The target is a putative acetyltransferase from Moritella viscosa: MNIDIRKAESSGYASQLTQENMKVYYKARNLTWDPALFTANWHVFENKEVYFNAKRVGVLRLSFGDSNCYIRDVQIEPEYQGLGIGKQCLSYIVEYANMRNDIWIKLRVFAENPASNLYCRFGFKVLTESNGLIEMGLELNATSVHLSVFPSPPAL

The starting design is a 66-residue minibinder: MKLAEFYKQLDPKEQEVFLPYYKIYKRKKGKDKGLSMDDITIEEFDKFFEQYNFDFLEIFESLRNK

Predicted complex (target, then binder):
């Protein structure tokens, strides 16, 4: 299963997908979607679109600082969830952060969001938790062995 | 540190990126129409955006370090 990560040329798809996927969490917390905040963040994040079998199926949004890669948004269209696309996005992010020589990949996720389970299974650890918002991190190490250097060929 | 002091440390491009966040903050928090950057700590400003799943300071440190 292969994904293709492309630069997003405009924000409309990401805005609509993120709003739709996150509305239940916003409603539960009495937060309202703010288009101005999304637009402000769009101009400072690295914004990418996720393609699977030549079809756009998701959004990946990152920011960087102090040797940290921050996952700001990973959104997959509902009918494409559960196919391992999210895991492949995380693998892409690890490779990208390693190429940048970042030390950490970090994110925040609402505790009730099932994506927290994906991050945990992938190897992220909880760093802090407050009021149902979980900060998670994956420590990168430039000298660590990773799958692409195993003596035997990996099953791709 | 007050937000006004933080703002003065930004170069013009960083200030341009900052101002939309300040306008959003005032709109969401504007119980007092006289609210200014001198009335806000960077900690309060940063904490406000935490509920939207990001750390404001992380974004601006990223811009400074490229």
């Amino acid at each position: 299963m292969n994904i293709d990560i492309r630069k997003a040329e405009s924000s409309g798809y990401a805005s609509q997908l993120t709003q739709e996927n996150m509305k239940v969490y916003y409603k539960a917390r009495n937060l309202t979607w703010d288009p101005a905040l999304f637009t402000a963040n769009w101009h400072v994040f690295e914004n990418k679109e996720v393609y699977f079998n030549a079809k756009r199926v998701g959004v990946l949004r990152l920011s960087f600082g102090d040797s940290n890669c921050y996952i700001r948004d990973v959104q997959i269209e509902p009918e494409y969830q559960g196919l391992g696309i999210g895991k492949q996005c995380l693998s892409y992010i690890v490779e990208y952060a390693n190429m940048r020589n970042d030390i950490w990949i970090k994110l925040r996720v609402f505790a009730e969001n099932p994506a927290s389970n994906l991050y945990c299974r992938f190897g992220f650890k909880v760093l802090t938790e407050s009021n149902g918002l979980i900060e998670m991190g994956l420590e990168l190490n430039a000298t660590s062995v990773h799958l692409s250097v195993f003596p035997s060929p990996p099953a791709l | 540190m007050k937000l006004a002091e933080f703002y003065k440390q930004l170069d013009p491009k960083e200030q341009e990126v900052f101002l939309p966040y300040y306008k959003i903050y005032k709109r969401k928090k504007g119980k007092d129409k006289g609210l200014s950057m001198d009335d806000i700590t960077i900690e309060e400003f940063d904490k406000f955006f935490e509920q939207y799943n990001f750390d404001f300071l992380e974004i601006f440190e990223s811009l400074r370090n490229k």

The site includes a target helix bearing Ala36, Leu37, Ala40, Asn41 and Val44, preceded by a loop with Leu31, Thr32 and Asp34. Target strands contribute Tyr70, Phe110 and the positively charged Arg72 and Arg108. All structures and binding effects here are computed, not measured. Mutations are in the binder, and each variant is compared with its parent, the best design so far.

Q: Binder Phe54 rests against target Leu37 and Asn41, and its loop neighbor Asp55 forms a salt bridge with target Arg108. Does the Phe54Val+Asp55Asn variant enhance binding?

A: Yes, it enhances predicted binding and becomes the parent. Val54 keeps the Leu37 contact, Asn55 lies against Arg108 without a salt bridge, and binder Tyr52 now reaches target Tyr26. A smaller residue at 54 may let the loop settle better, but neither mutation can be credited alone.

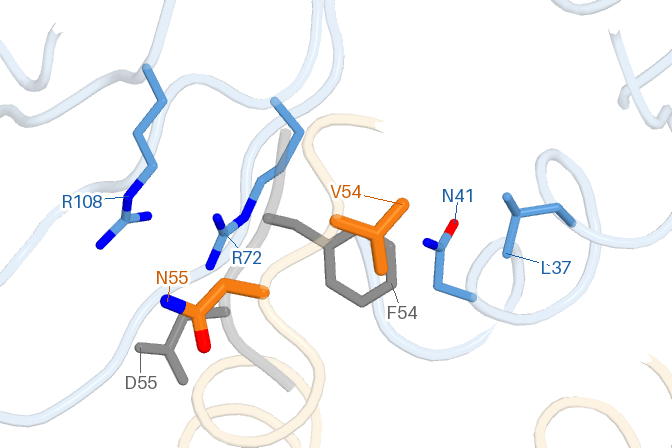
Phe54Val+Asp55Asn with target Leu37, Asn41, Arg72 and Arg108, showing old side chains in gray, new ones in orange and target residues in blue. Only one of the repeated predictions is pictured each time, with dashes for its possible hydrogen bonds; the text counts only contacts that most of the models share.

Q: In binder helix 2, Tyr21 touches target Leu37 and Ala40 and hydrogen-bonds to Asn41, while Lys28 pairs with target Asp34. Before I order Tyr21Phe+Lys28Leu, does it hurt binding?

A: Yes, modelled binding suffers. Phe21 keeps the nonpolar contacts but has no hydroxyl for Asn41, and Leu28 only grazes Asp34. Two polar interactions disappear together, so either loss could be responsible.

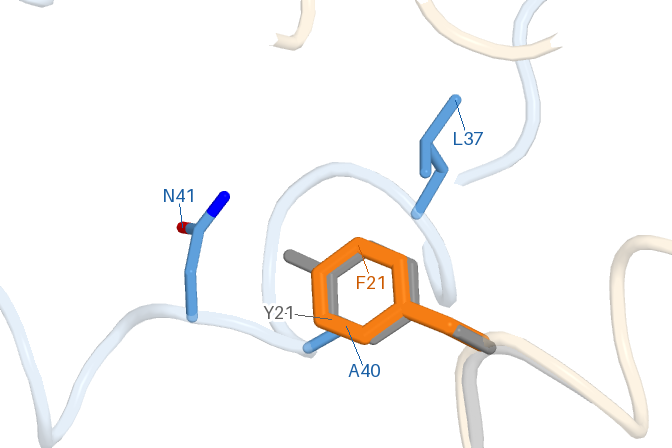
Tyr21Phe with target Leu37, Ala40 and Asn41.

Q: Glu58, in binder helix 4, touches target Tyr70 and forms salt bridges with Arg72 and Arg108. The binder's terminal Lys66 hydrogen-bonds to the backbone of target Val44. Does Glu58Tyr+Lys66Ala impair binding?

A: Yes, predicted binding is severely impaired. Tyr58 lies against Tyr70 and Arg72, and Ala66 makes no lasting contact. Depriving two arginines of a negative partner is a likely cause, although the lost backbone bond may contribute.

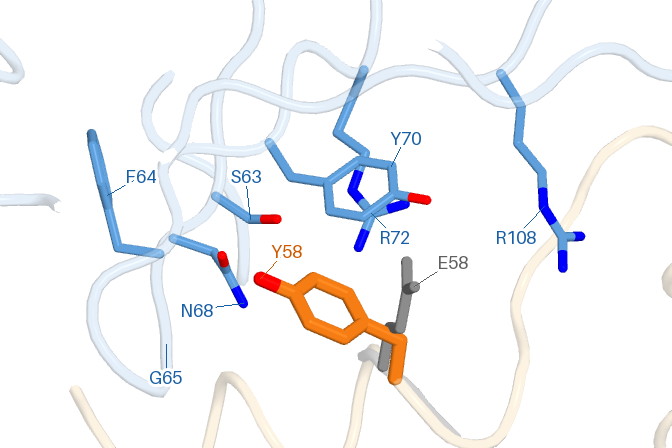
Glu58Tyr with target residues including Tyr70, Arg72 and Arg108.

Q: Leu63, in binder helix 4, sits against target Val44. Would Leu63Ala disrupt binding?

A: No, it is predicted to enhance binding, and it is carried forward. Ala63 still touches Val44, and binder Tyr21 gains hydrogen bonds to the backbone of target Ala40 and Asn41. A methyl group seems sufficient here, and shedding bulk may let the binder sit more snugly along the target helix.

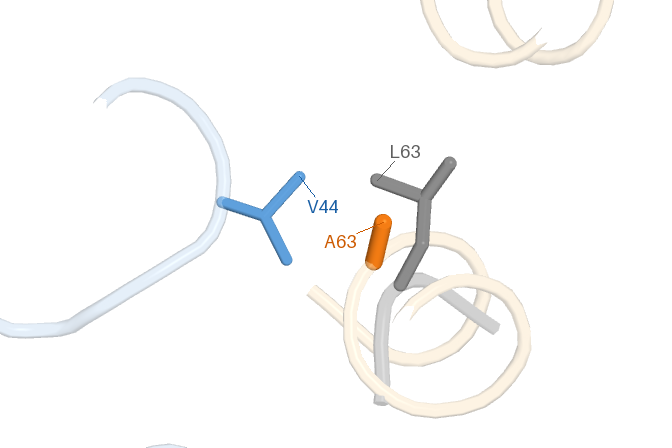
Leu63Ala with target Val44.

Q: Ile24, in binder helix 2, contacts target Ala36 and Leu37. Does the Ile24Val variant enhance binding?

A: No, computed binding is essentially unaltered, and the parent stays. Val24 reaches the same two residues, which suggests that the extra carbon of isoleucine adds little.

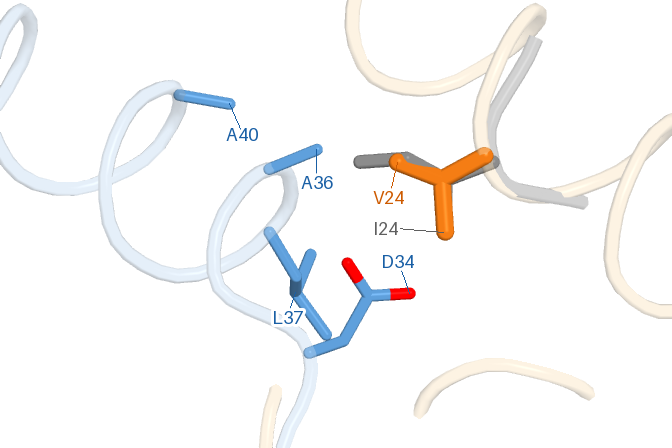
Ile24Val with target Asp34, Ala36, Leu37 and Ala40.

Q: Binder Tyr21 now hydrogen-bonds to the side chain of target Asn41 and to the backbone of Ala40 and Asn41. Before I order Tyr21Phe on its own, does it hurt binding?

A: Yes, binding is expected to suffer. The ring still rests on target Leu37 and Ala40, but the hydrogen bonds are gone. Because only the hydroxyl is removed, its polar interactions are the likely advantage of tyrosine.

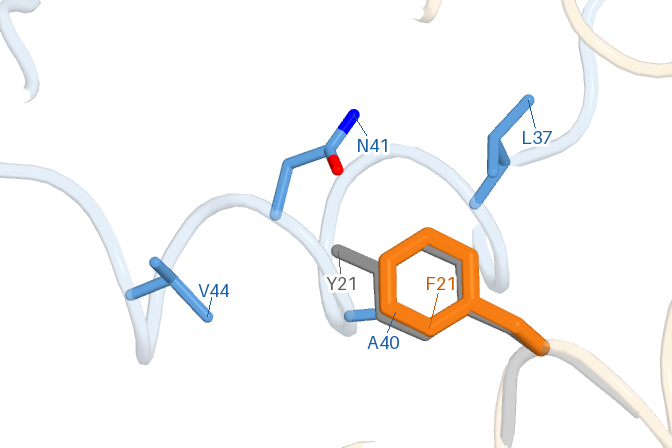
Tyr21Phe with target Leu37, Ala40, Asn41 and Val44.

Q: Ile59, in binder helix 4, nestles against target Val44 and Phe45. Does Ile59Leu impair binding?

A: Yes, modelled binding is impaired. Leu59 keeps Phe45 but loses Val44. The two side chains are equal in size and similarly nonpolar, so the position of the branch probably determines how well each fits.

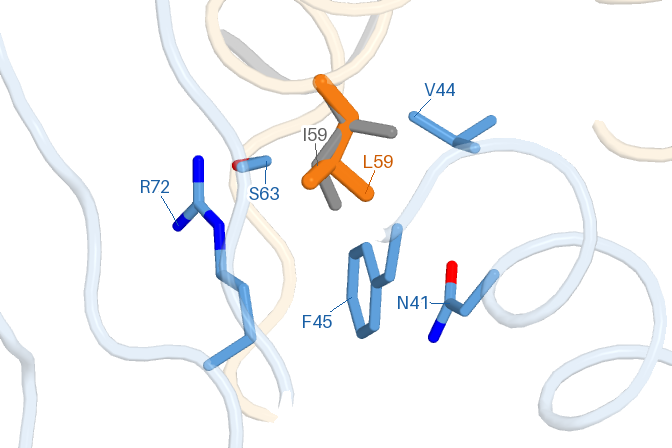
Ile59Leu with target residues including Val44, Phe45 and Arg72.

Q: Binder Ile24 touches target Ala36 and Leu37, binder Lys28 forms a salt bridge with target Asp34, and Arg64 in binder helix 4 has no stable target contact. Would Ile24Val+Lys28Leu+Arg64Leu disrupt binding?

A: No, it enhances predicted binding, and all three mutations enter the parent. Val24 adds a contact with Asp34, Leu28 lies against target Thr32 and Asp34, and Leu64 stays off the interface. Closer packing on the target loop may outweigh the lost salt bridge. Still, Ile24Val is neutral alone and the other two are not isolated, so the gain belongs to the combination.

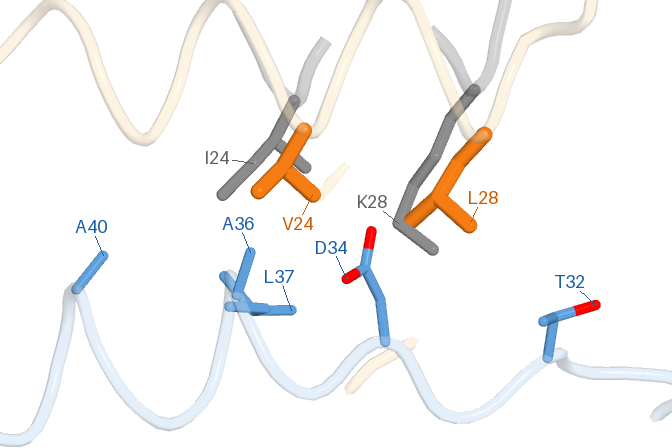
Ile24Val+Lys28Leu with target Thr32, Asp34, Ala36, Leu37 and Ala40.

Q: Ser62, in binder helix 4, only brushes target Ser63 and Phe64. Does the Ser62Asp variant enhance binding?

A: No, it sharply reduces predicted binding. Asp62 presses against Phe64, and binder Tyr21 loses its bond to the backbone of target Ala40. The new carboxylate gains no salt bridge, so it may pay the cost of shedding water without compensation.

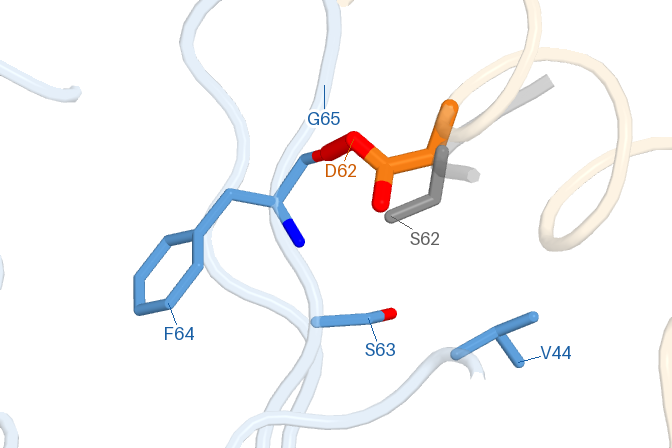
Ser62Asp with target Val44, Ser63, Phe64 and Gly65.

Q: Asn55, in the binder loop, leans on target Arg108. Before I put Asn55Gly on the order sheet, does it hurt binding?

A: Yes, computed binding suffers. Gly55 scarcely reaches target Arg72 and Arg108. Binder Asn53 also loses its packing against target Arg108 and Phe110 and its bond to the Arg108 backbone. New polar contacts form elsewhere, but the flexibility of glycine probably lets the loop slip from its more favorable shape.

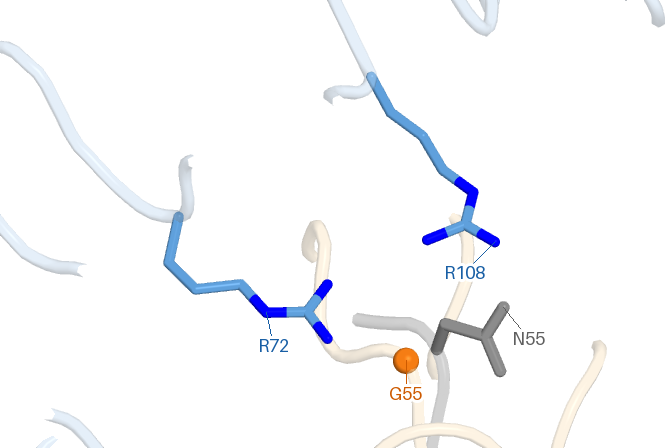
Asn55Gly with target Arg72 and Arg108.

Q: Binder Arg27 pairs with target Asp34, and binder Leu28 touches target Thr32 and Asp34. Binder Glu58 hydrogen-bonds to target Tyr70 and pairs with Arg72. Does Arg27Ile+Leu28Met+Glu58Ser impair binding?

A: Yes, predicted binding is greatly impaired. The binder cannot be placed reliably, so no new contacts can be assigned. Removing salt bridges from two separate helices is a plausible cause, though each mutation's share is unknown.

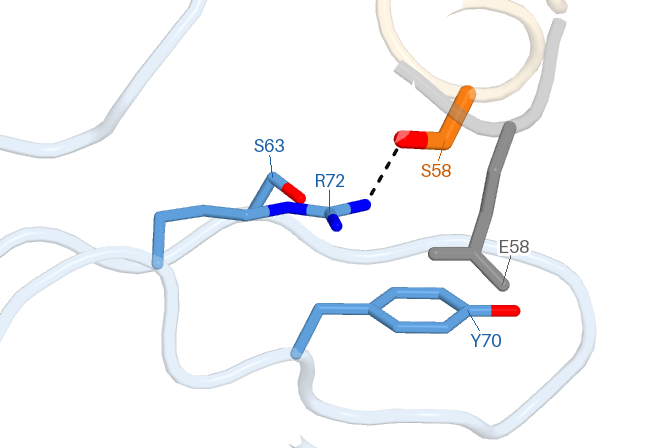
Glu58Ser with target Ser63, Tyr70 and Arg72.

Q: Binder Tyr21 engages target Leu37, Ala40 and Asn41, while binder Ile59 touches target Val44, Phe45 and Arg72. Would Tyr21Ile+Ile59Gln disrupt binding?

A: Yes, modelled binding is badly disrupted, and no trustworthy bound arrangement emerges. Isoleucine cannot supply the hydrogen bonds of tyrosine, and glutamine brings a polar amide to a largely nonpolar patch. Both may matter, since each position is sensitive to a milder change.

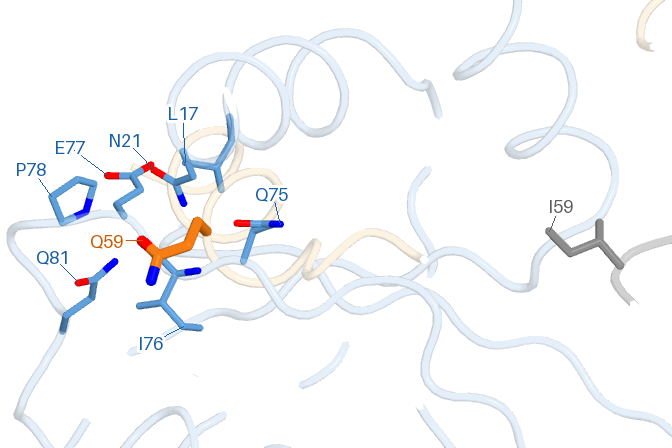
Ile59Gln, with the variant laid onto the parent's pose, and target residues including Leu17, Asn21, Gln75 and Glu77.

Q: Binder Asn55 contacts target Arg108 with a neutral side chain. Does the Asn55Arg variant enhance binding?

A: No, predicted binding is about the same, and the parent is kept. Arg55 still lies against Arg108 despite their like charges, and binder Glu58 gains a salt bridge to that target arginine, which may offset the repulsion. Taken with the glycine result, this suggests that having a side chain at 55 matters more than its charge.

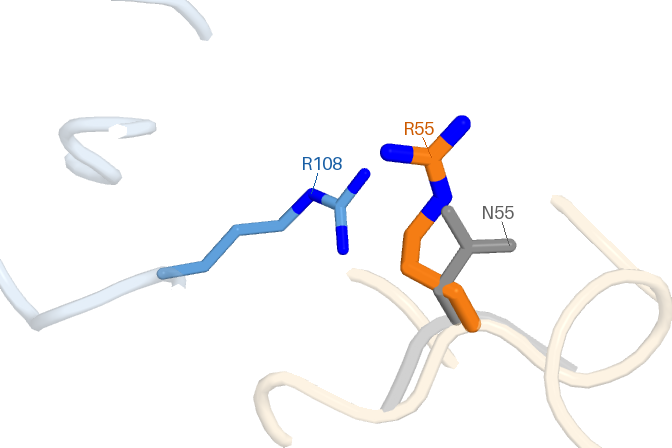
Asn55Arg with target Arg108.

Q: Binder Tyr21, Val24 and Val54 all touch target Leu37. Tyr21 also bonds to target Ala40 and Asn41, and Val24 meets target Asp34 and Ala36. Before I order Tyr21Thr+Val24Arg+Val54Thr, does it hurt binding?

A: Yes, computed binding suffers heavily, and the binder shifts on the target. Thr21 has no lasting contact, Arg24 pairs with Asp34 while touching Leu37, and Thr54 hydrogen-bonds to Asn41. Binder Phe49 leaves Leu37, and binder Asn53 loses its backbone bond to target Arg108. The new polar interactions apparently cannot replace the tyrosine and the nonpolar cluster around Leu37.

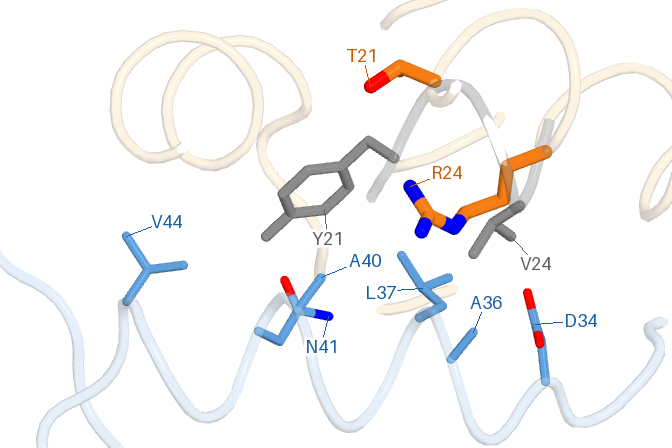
Val24Arg+Tyr21Thr with target residues including Asp34, Leu37, Ala40 and Asn41.

Q: Val17, in binder helix 2, grazes target Val44, while binder Ile59 spans target Val44, Phe45 and Arg72. Does Val17Thr+Ile59Thr impair binding?

A: Yes, binding is predicted to weaken. Thr17 remains peripheral, and Thr59 retains only Val44. Threonine branches like isoleucine but is shorter and more polar, so position 59 is the likelier cause, although this pair does not isolate it.

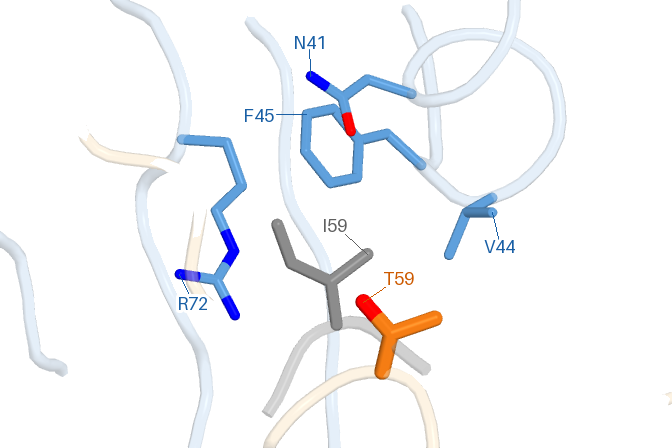
Ile59Thr with target Asn41, Val44, Phe45 and Arg72.

Q: Binder Ala63 sits against target Val44. Would Ala63Arg disrupt binding?

A: Yes, modelled binding is reduced. Arg63 only skims target His43 and Val44, and binder Tyr21 and Lys66 lose their bonds to the target backbone at Ala40 and Val44, respectively. Both leucine and arginine fare worse than alanine, suggesting that bulk here holds the binder away from the target helix.

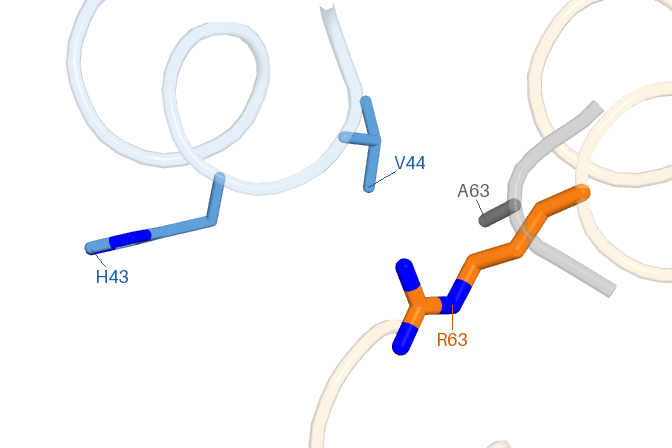
Ala63Arg with target His43 and Val44.

Q: Glu50, in binder helix 3, lightly touches target Arg108, Asn131 and Leu133. Binder Asn53 hydrogen-bonds to the backbone and side chain of target Arg108 and contacts Phe110 and Leu133. Binder Ile59 covers target Val44, Phe45 and Arg72. Does the Glu50Lys+Asn53Leu+Ile59Gln variant enhance binding?

A: No, it greatly reduces predicted binding. Lys50 just reaches Leu133, Leu53 lies against target Arg108, Val109 and Phe110 without hydrogen bonds, and Gln59 merely brushes target Asn41. Losing both the loop's hydrogen bonds and the packing at 59 probably explains the drop, but the effects cannot be separated.

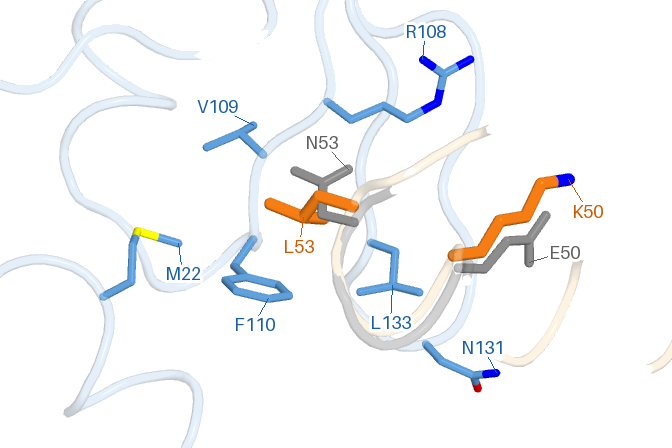
Asn53Leu+Glu50Lys with target residues including Arg108, Val109, Phe110 and Leu133.

The best design overall, predicted to bind far better than the start, carries Ile24Val+Lys28Leu+Phe54Val+Asp55Asn+Leu63Ala+Arg64Leu: MKLAEFYKQLDPKEQEVFLPYYKVYKRLKGKDKGLSMDDITIEEFDKFFEQYNVNFLEIFESALNK

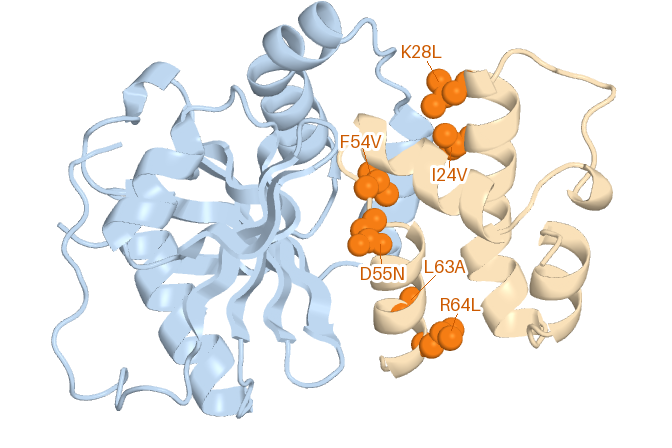
The final complex, with the target in pale blue, the binder in pale orange and side chains that differ from the start as orange spheres.

Along the target helix, the predictions favor tyrosine at binder position 21 to hydrogen-bond with target Asn41, isoleucine at 59 to fit target Val44 and Phe45, and a small residue such as alanine at 63. Single mutations support all three choices. Combined mutations point to compact nonpolar residues at 24 and 54 around target Leu37, with leucine at 28 and arginine at 27 beside target Asp34.

Toward the target strands, the predictions favor a side chain at 55 that can rest on target Arg108. Less directly, they favor glutamate at 58 for target Tyr70 and Arg72, and asparagine at 53 to hydrogen-bond with Arg108. They disfavor aspartate at 62, glycine at 55, bulk at 63, loss of the tyrosine hydroxyl at 21, and a polar or differently branched residue at 59.